The binding site on this target set a mixed chemical problem. Greasy and aromatic side chains had to be buried, yet they lay among arginines, a lysine and acidic residues that lose out if covered without a partner. The target was a cupin domain-containing protein from Caulobacteraceae, a family known for its β-barrel fold, and the binder was a nanobody. Both the structures and the binding outcomes were computed with a model, not measured in the lab, so whether any of these designs really binds is unknown.

Target sequence: MTMIALKAGVAVPELTAWGSPETMGGATLEGDVQISGRTLLGTGRSRQSAGWYAATKGRFRLVYPFQEYATLIEGSLSLTDEATGETVWFEPGDSWIIPKGTPMIWEIHDERAVKHFMVSFDDL

Starting nanobody: QVKLQESGGGLVQPGESLTLSCAVSVRLDSFLVVGWYRQAPGKQREMVASIIGSSSTYYLDSVKGRFTVSRDNTKNTVKLQMNSLKPEDTAIYYCNAIRQGDSFFYSYWGQGTQVTVSS

Predicted starting complex, target first:
């Protein structure tokens, strides 16, 4: 395996439709959120994976089933931690870390939000 | 066609025990993660316990030492043993299972079973 570079300024690649928040265990709160992505590292039964993720305009809830490190690449996103009530706004270049088990609300304010992600179902 | 069906909920007194069971309609070993969530009235849903792979486990801090999650691949069941129950454990308990596909994952929920611990 060789390095996969995720460079600033490159175009978002072709993404595969991944369904809706419900497909991934969440619940749509507002809008018609469509999720797409491209896995770059990890396969089938991998406990960790990394890649591209996009979600279209709307709001959804998800109790995170994994740990996540992610960087916003495109769009405007706000994330609410439902356990604390805190809402934080993110712009392209901003990153977040979400521990497994955190009950989150996603709100996508532009046409879509695009992120690079690394997730693990294990504790890190 | 994946179906998860919970059972074993009920009304109990503080300090008592319950065992929840989740019957899964397909081979349980096809799932990367299986486990239990709960949701009390007016509160957000929370992850209670999960099994990743064959033996790696997660527990919510407030249940650690009291609850035990286990899986039986022969019977296609996931169980949650709940000991030393407290009124704050009152909630609908949901079985959850996650299976990865070629490029993304699917998450499946049961319909829930009510656990009520009298105050």
């Amino acid at each position: 395996m060789t390095m996969i570079a995720l460079k600033a300024g490159v175009a978002v690649p072709e993404l595969t439709a991944w369904g809706s928040p419900e497909t991934m265990g969440g619940a749509t709160l507002e809008g018609d959120v469509q999720i797409s992505g491209r896995t770059l590292l990890g396969t089938g039964r991998s406990r960790q994976s990394a890649g591209w993720y996009a979600a279209t305009k709307g709001r959804f809830r998800l109790v995170y089933p994994f740990q996540e490190y992610a960087t916003l690449i495109e769009g405007s996103l706000s994330l609410t931690d439902e356990a604390t009530g805190e809402t934080v706004w993110f712009e392209p270049g901003d990153s977040w870390i979400i521990p497994k088990g955190t009950p989150m609300i996603w709100e996508i304010h532009d046409e879509r939000a695009v992120k690079h992600f690394m997730v693990s179902f294990d504790d890190l | 066609q994946v179906k998860l069906q919970e059972s074993g909920g009920g009304l109990v007194q503080p300090g008592e025990s319950l065992t929840l069971s989740c019957a899964v309609s397909v081979r349980l070993d096809s799932f990367l993660v299986v486990g239990w969530y709960r949701q009390a009235p007016g509160k957000q849903r929370e992850m209670v316990a999960s099994i990743i792979g064959s033996s790696s486990t997660y527990y919510l801090d407030s249940v650690k030492g009291r609850f035990t999650v286990s899986r039986d691949n022969t019977k296609n069941t996931v169980k949650l043993q709940m000991n030393s129950l407290k009124p704050e454990d009152t909630a609908i308990y949901y079985c959850n299972a996650i299976r990865q596909g070629d490029s993304f994952f699917y998450s499946y929920w049961g319909q829930g079973t009510q656990v009520t611990v009298s105050s």

Numbering ran sequentially along each chain, so the nanobody numbers are not those of a standard antibody scheme. In the starting model, CDR1 and CDR2 lay over the target's R47 and F121, while CDR3 reached W18, T23, M24 and F66. Each variant was compared with the parent, the best design so far, and replaced it only if predicted to bind better.

The first variant carried F104P, in CDR3. F104 packed on the target's W18. This variant was predicted to underperform the parent, which stayed as it was. P104 still packed on W18, so the contacts did not explain the loss.

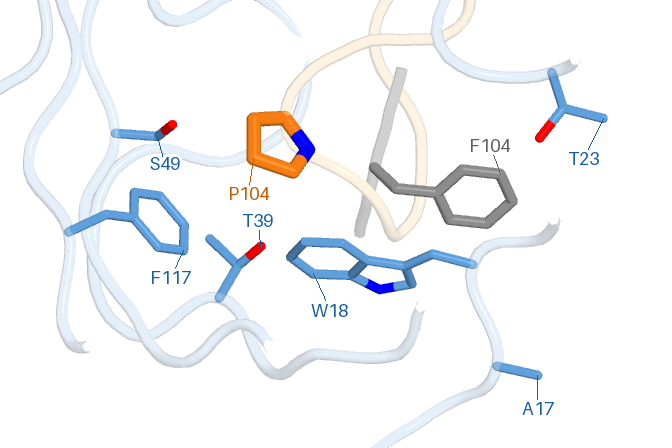
Close-up of F104P near the target's W18, T23 and T39, with the old side chain in gray, the new one in orange and the target's residues in blue. Only one of the repeated predictions is pictured each time, with dashes for its possible hydrogen bonds; only those that persist from model to model count as bonds in the text.

Next came S107A, near the end of CDR3. S107 paired backbone to backbone with the target's T23 and packed on M24. For this binder, the edit was predicted to hinder binding badly, and it was dropped. A107 kept both contacts, but the whole pose shifted: V33 let go of F121, and Y37 of V63. Losing the small polar hydroxyl may have unsettled the fit, though the local contacts did not show how.

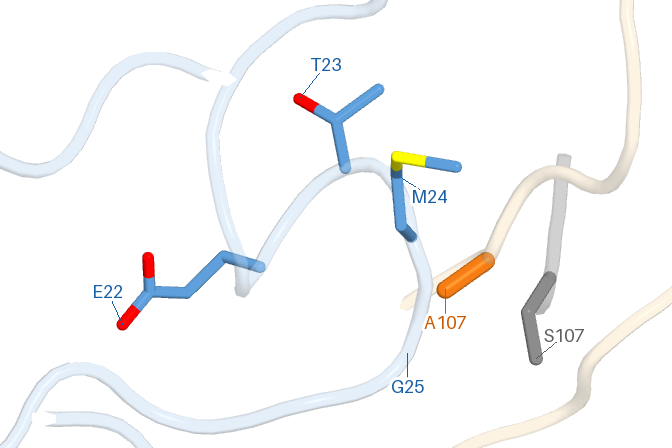
Close-up of S107A beside the target's T23, M24 and G25.

F104L returned to the CDR3 residue that packed on W18. Bearing this substitution, the binder was predicted to bind far less strongly than the parent, which was kept. L104 packed on W18 and also on M24, so the damage appeared elsewhere: M47 lost its packing on P65 and K100, and I52 its packing on R47. That loosening was the likelier reason.

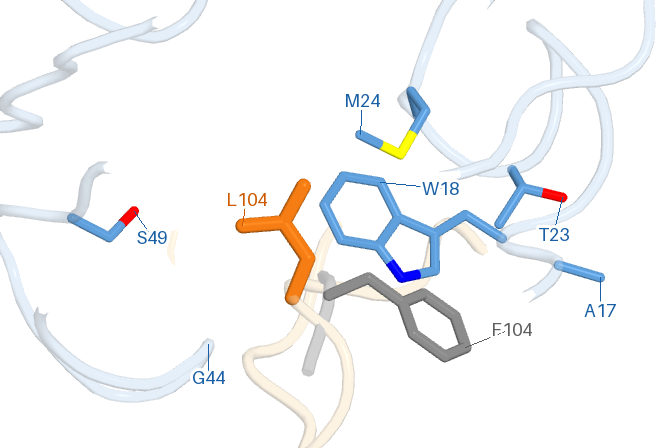
Close-up of F104L near the target's W18, T23 and M24.

S107N put a larger polar side chain where S107 paired with T23 and packed on M24. The variant was predicted to fall far behind the parent and was not carried forward. N107 kept the backbone pairing, and its side chain added an H-bond to the backbone of M24 and packing on G25. Since these extra contacts brought no gain, the added bulk was probably poorly tolerated.

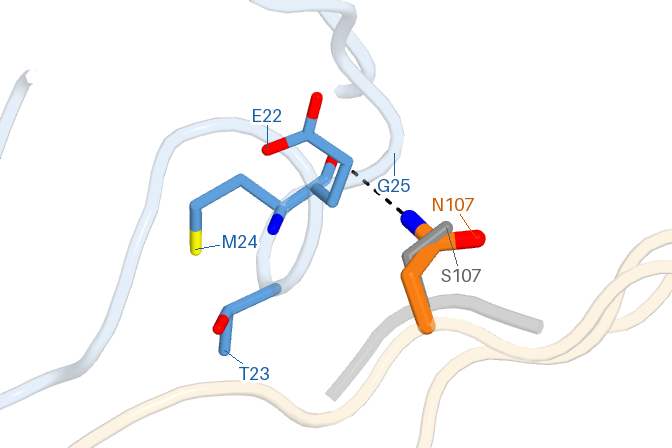
Close-up of S107N beside the target's T23, M24 and G25.

L32T changed a CDR1 leucine that packed on the target's R47 and F121. For this binder, the edit was predicted to be strongly harmful, and the parent stood. T32 still packed on F121 but no longer on R47, and the H-bond from W109's side chain to the backbone of G25 was also lost. Threonine is smaller and more polar than leucine, so it probably covered this patch less well.

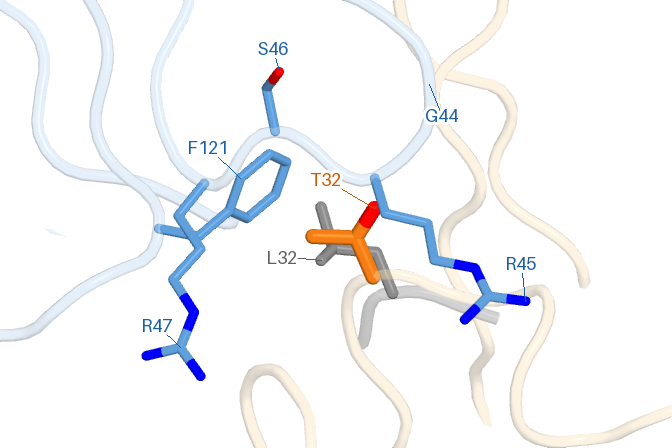
Close-up of L32T near the target's R47 and F121.

L32Y tried an aromatic residue at the same place, over R47 and F121. With this substitution, the binder was predicted to bind much less strongly, and L32 was retained. The model could not place Y32 reliably, so its contacts could not account for the result. A larger side chain with a polar end may simply not have fitted where leucine did.

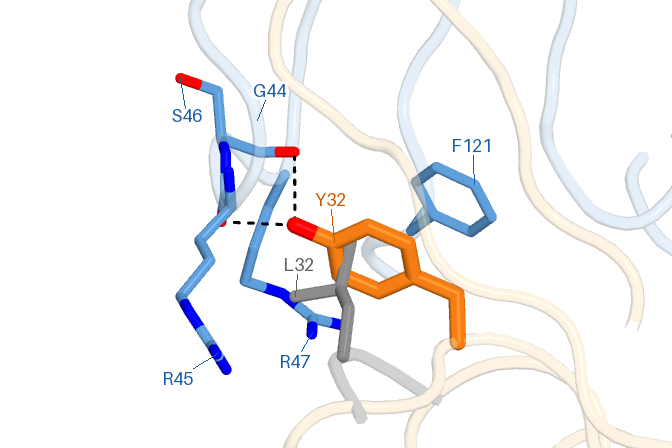
Close-up of L32Y near the target's R45, R47 and F121.

S56R, in CDR2, replaced a serine that only grazed the target's R47 and D122. This variant was predicted to do worse than the parent and was set aside. R56 ended up close to R47, and I52 lost its packing on that same arginine, while F104 gained packing on F117. Repulsion between the two positive charges was the likely cause, even with acidic residues nearby.

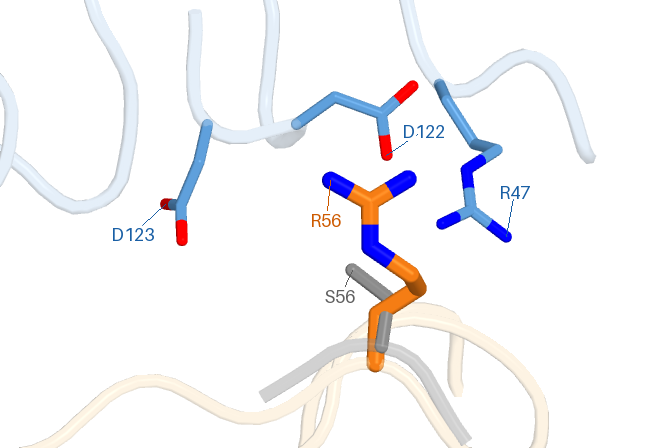
Close-up of S56R near the target's R47, D122 and D123.

S30E sat in CDR1, where the backbone of S30 made an H-bond to the target's R45. For this binder, the edit was predicted to be about neutral, so the parent did not change. E30 held no steady contact with the target. An acid near an arginine might have been expected to help, but without a lasting contact the opposite charges probably had little effect.

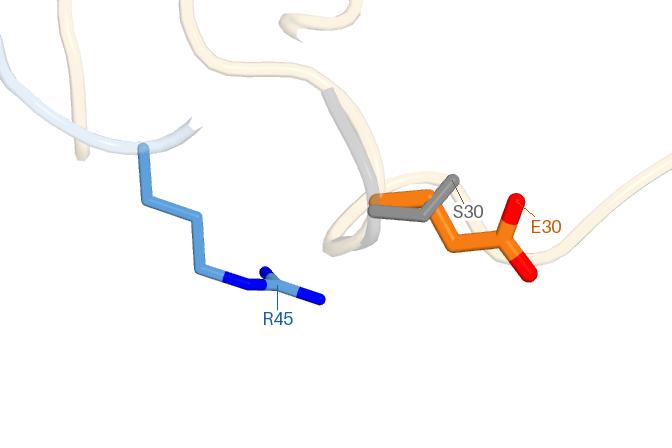
Close-up of S30E near the target's R45.

V33L/F105M changed two hydrophobic positions together. V33, in CDR1, packed on F121, and F105, in CDR3, packed on M24 and F66. Bearing both substitutions, the binder was predicted to bind less strongly, and neither was kept. The pose shifted: L33 packed on V63, M105 on P65, F66 and F121, and Y37 lost V63. The greasy contacts were rearranged rather than removed, and the pair could not show which edit was responsible.

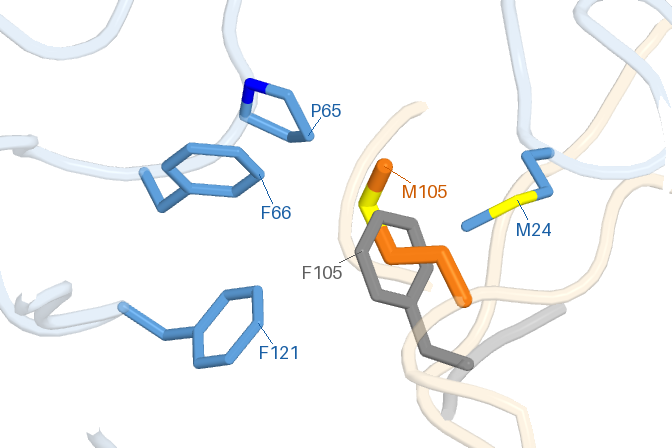
Close-up of F105M, from the V33L/F105M variant, near the target's M24, P65, F66 and F121.

S103G/F104P brought back the proline alongside a neighbouring glycine. The backbone of S103 made an H-bond to the target's T39, and F104 packed on W18. This variant was predicted to outperform the parent and became the new one, so both edits were carried forward. G103 only skimmed W18 and T39, while P104 packed on W18 and M24. Because F104P alone had been predicted to be worse, the glycine mattered, either in itself or by giving the loop the flexibility to accommodate proline.

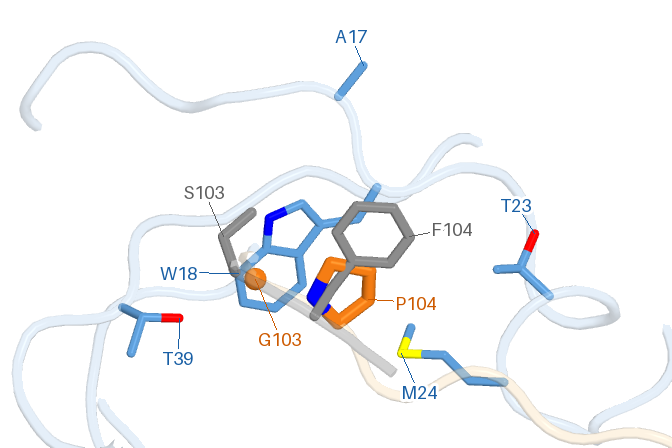
Close-up of S103G/F104P near the target's W18, M24 and T39.

S54G, in CDR2, was made on this new parent, where S54 had no steady contact with the target. For this binder, the edit was predicted to make no real difference, and S54 was kept. G54 came no closer than a light touch on R47. With so little contact before or after, a neutral result was unsurprising.

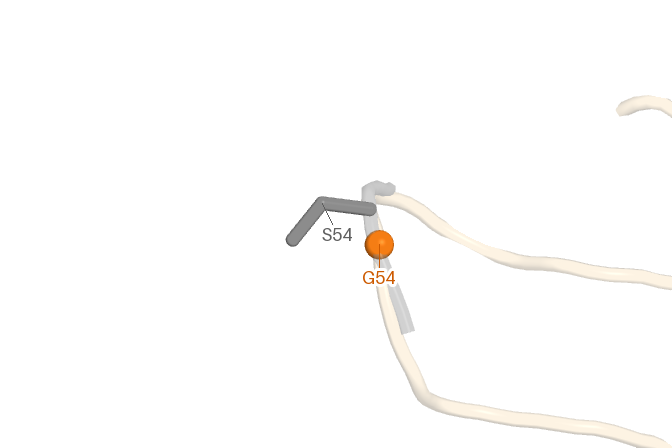
Close-up of S54G, with no target residue near enough to be drawn.

L32S/S107H combined a CDR1 edit with one in CDR3. L32 packed on R47 and F121, while S107 paired with T23 and packed on M24. With both substitutions, the binder was predicted to bind far less strongly, and the parent was kept. Neither new side chain could be placed reliably, so the contacts gave no explanation. The result did fit the earlier losses at each position, but it could not be divided between the two edits.

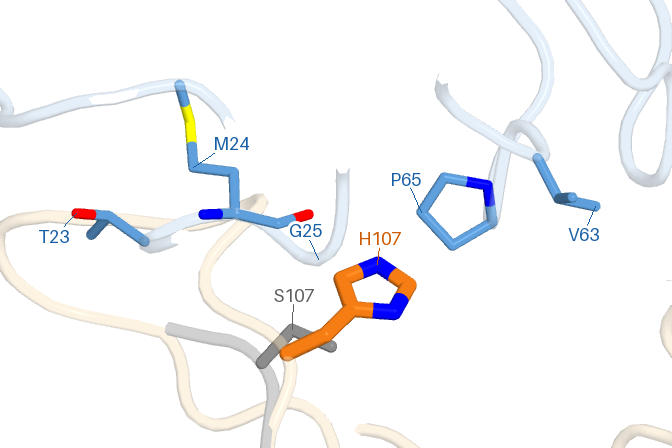
Close-up of S107H, from the L32S/S107H variant laid onto the earlier design's pose, near the target's T23, M24 and P65.

Y106F removed only a hydroxyl from a CDR3 tyrosine that packed on the target's T23. The variant was predicted to match the parent, which was left unchanged. F106 packed on T23 just as before, so the aromatic ring probably did the work here and the hydroxyl added little.

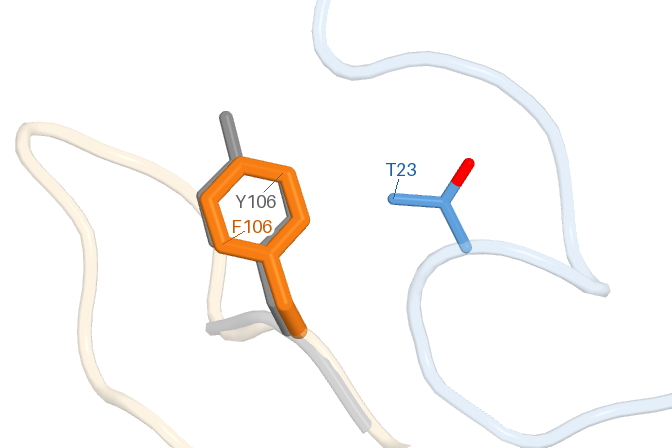
Close-up of Y106F against the target's T23.

S107W put the bulkiest side chain at the position that paired with T23 and packed on M24. For this binder, the edit was predicted to be severely harmful and was rejected. W107 reached M24, G25, L62 and P65, and its side chain made an H-bond to the backbone of M24. In exchange, the backbone pairing with T23 was gone, as were F105's packing on M24 and Y106's on T23. Sheer size probably pushed the neighbouring contacts aside.

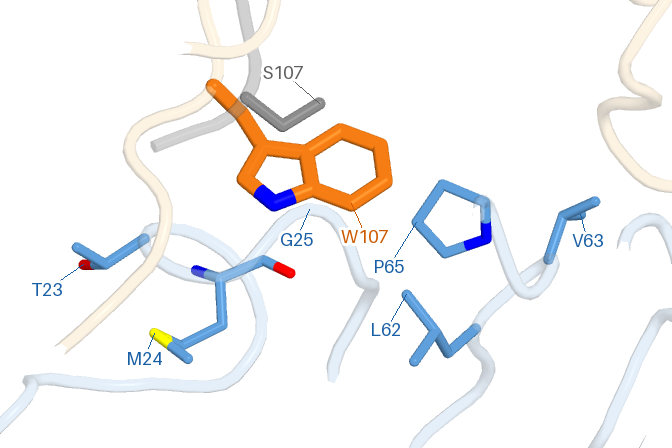
Close-up of S107W near the target's T23, M24, L62 and P65.

F105L edited the CDR3 phenylalanine, which in this parent packed on M24, P65, F66 and F121. Bearing this substitution, the binder was predicted to bind far less strongly, and F105 stayed. L105 touched the same residues, but the pose shifted, with L32 leaving R47, V33 leaving F121 and Y37 leaving V63. Leucine has no aromatic ring, which may be why it could not hold the arrangement.

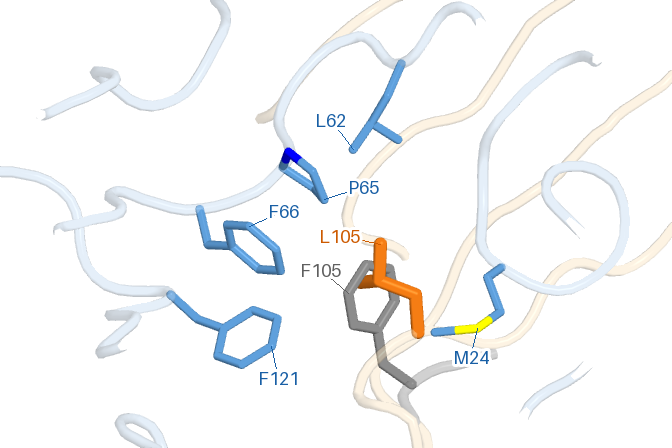
Close-up of F105L near the target's M24, P65, F66 and F121.

I52S replaced a CDR2 isoleucine that packed on the target's R47 and F121 with a small polar residue. The variant was predicted to outperform the parent, and the edit was carried forward. S52 made a side-chain H-bond to D122. Elsewhere, L32 gained packing on R45, and Q44 and the backbone of R45 engaged R61, while M47 lost K100 and P104 lost M24. A polar partner for an acidic residue was the likeliest benefit.

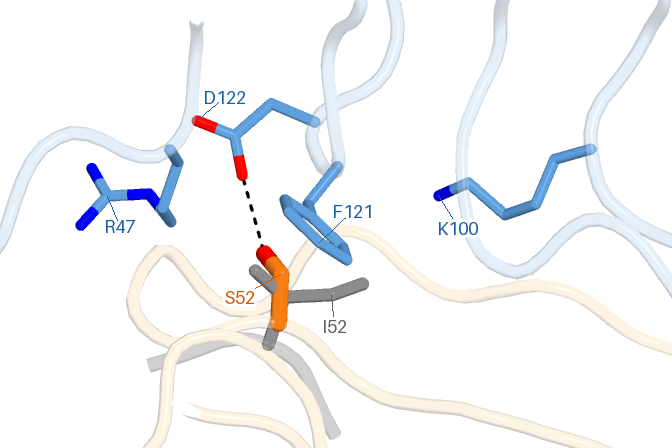
Close-up of I52S near the target's R47, F121 and D122.

The best design overall therefore carried I52S/S103G/F104P, and it was predicted to bind far more strongly than the starting nanobody. In its model, S52 and S54 made H-bonds to D122, and S56 to the backbone of D123.

Final nanobody: QVKLQESGGGLVQPGESLTLSCAVSVRLDSFLVVGWYRQAPGKQREMVASISGSSSTYYLDSVKGRFTVSRDNTKNTVKLQMNSLKPEDTAIYYCNAIRQGDGPFYSYWGQGTQVTVSS

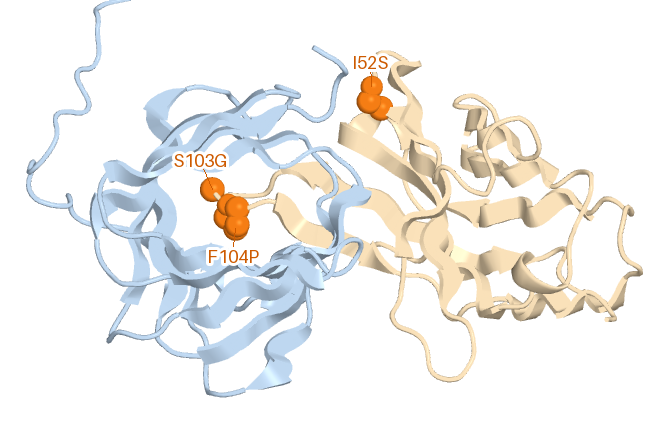
The whole final complex, with the target in pale blue, the binder in pale orange and the side chains that differ from the start as orange spheres.

Taken together, the predictions favored a binder that kept its greasy anchors and offered small polar groups to the acidic edge. Position 32 called for leucine over R47 and F121: threonine and tyrosine were each predicted to be much worse, and serine failed in a pair. Position 105 called for phenylalanine in the pocket formed by M24, F66 and F121, since leucine was much worse and methionine was part of a losing pair. At 106, an aromatic ring against T23 was enough. Position 107 called for serine, as alanine, asparagine and tryptophan were each much worse, and histidine failed in a pair. Near D122 and D123, the predictions favored serine at 52, and at 56 they favored serine over arginine, which brought positive charge up to R47. Proline at 104 looked useful only alongside glycine at 103, and that glycine was never tried alone. Above all, the predictions advised against judging an edit by its new contacts alone, because several variants gained or kept contacts at the edited position and still lost ground.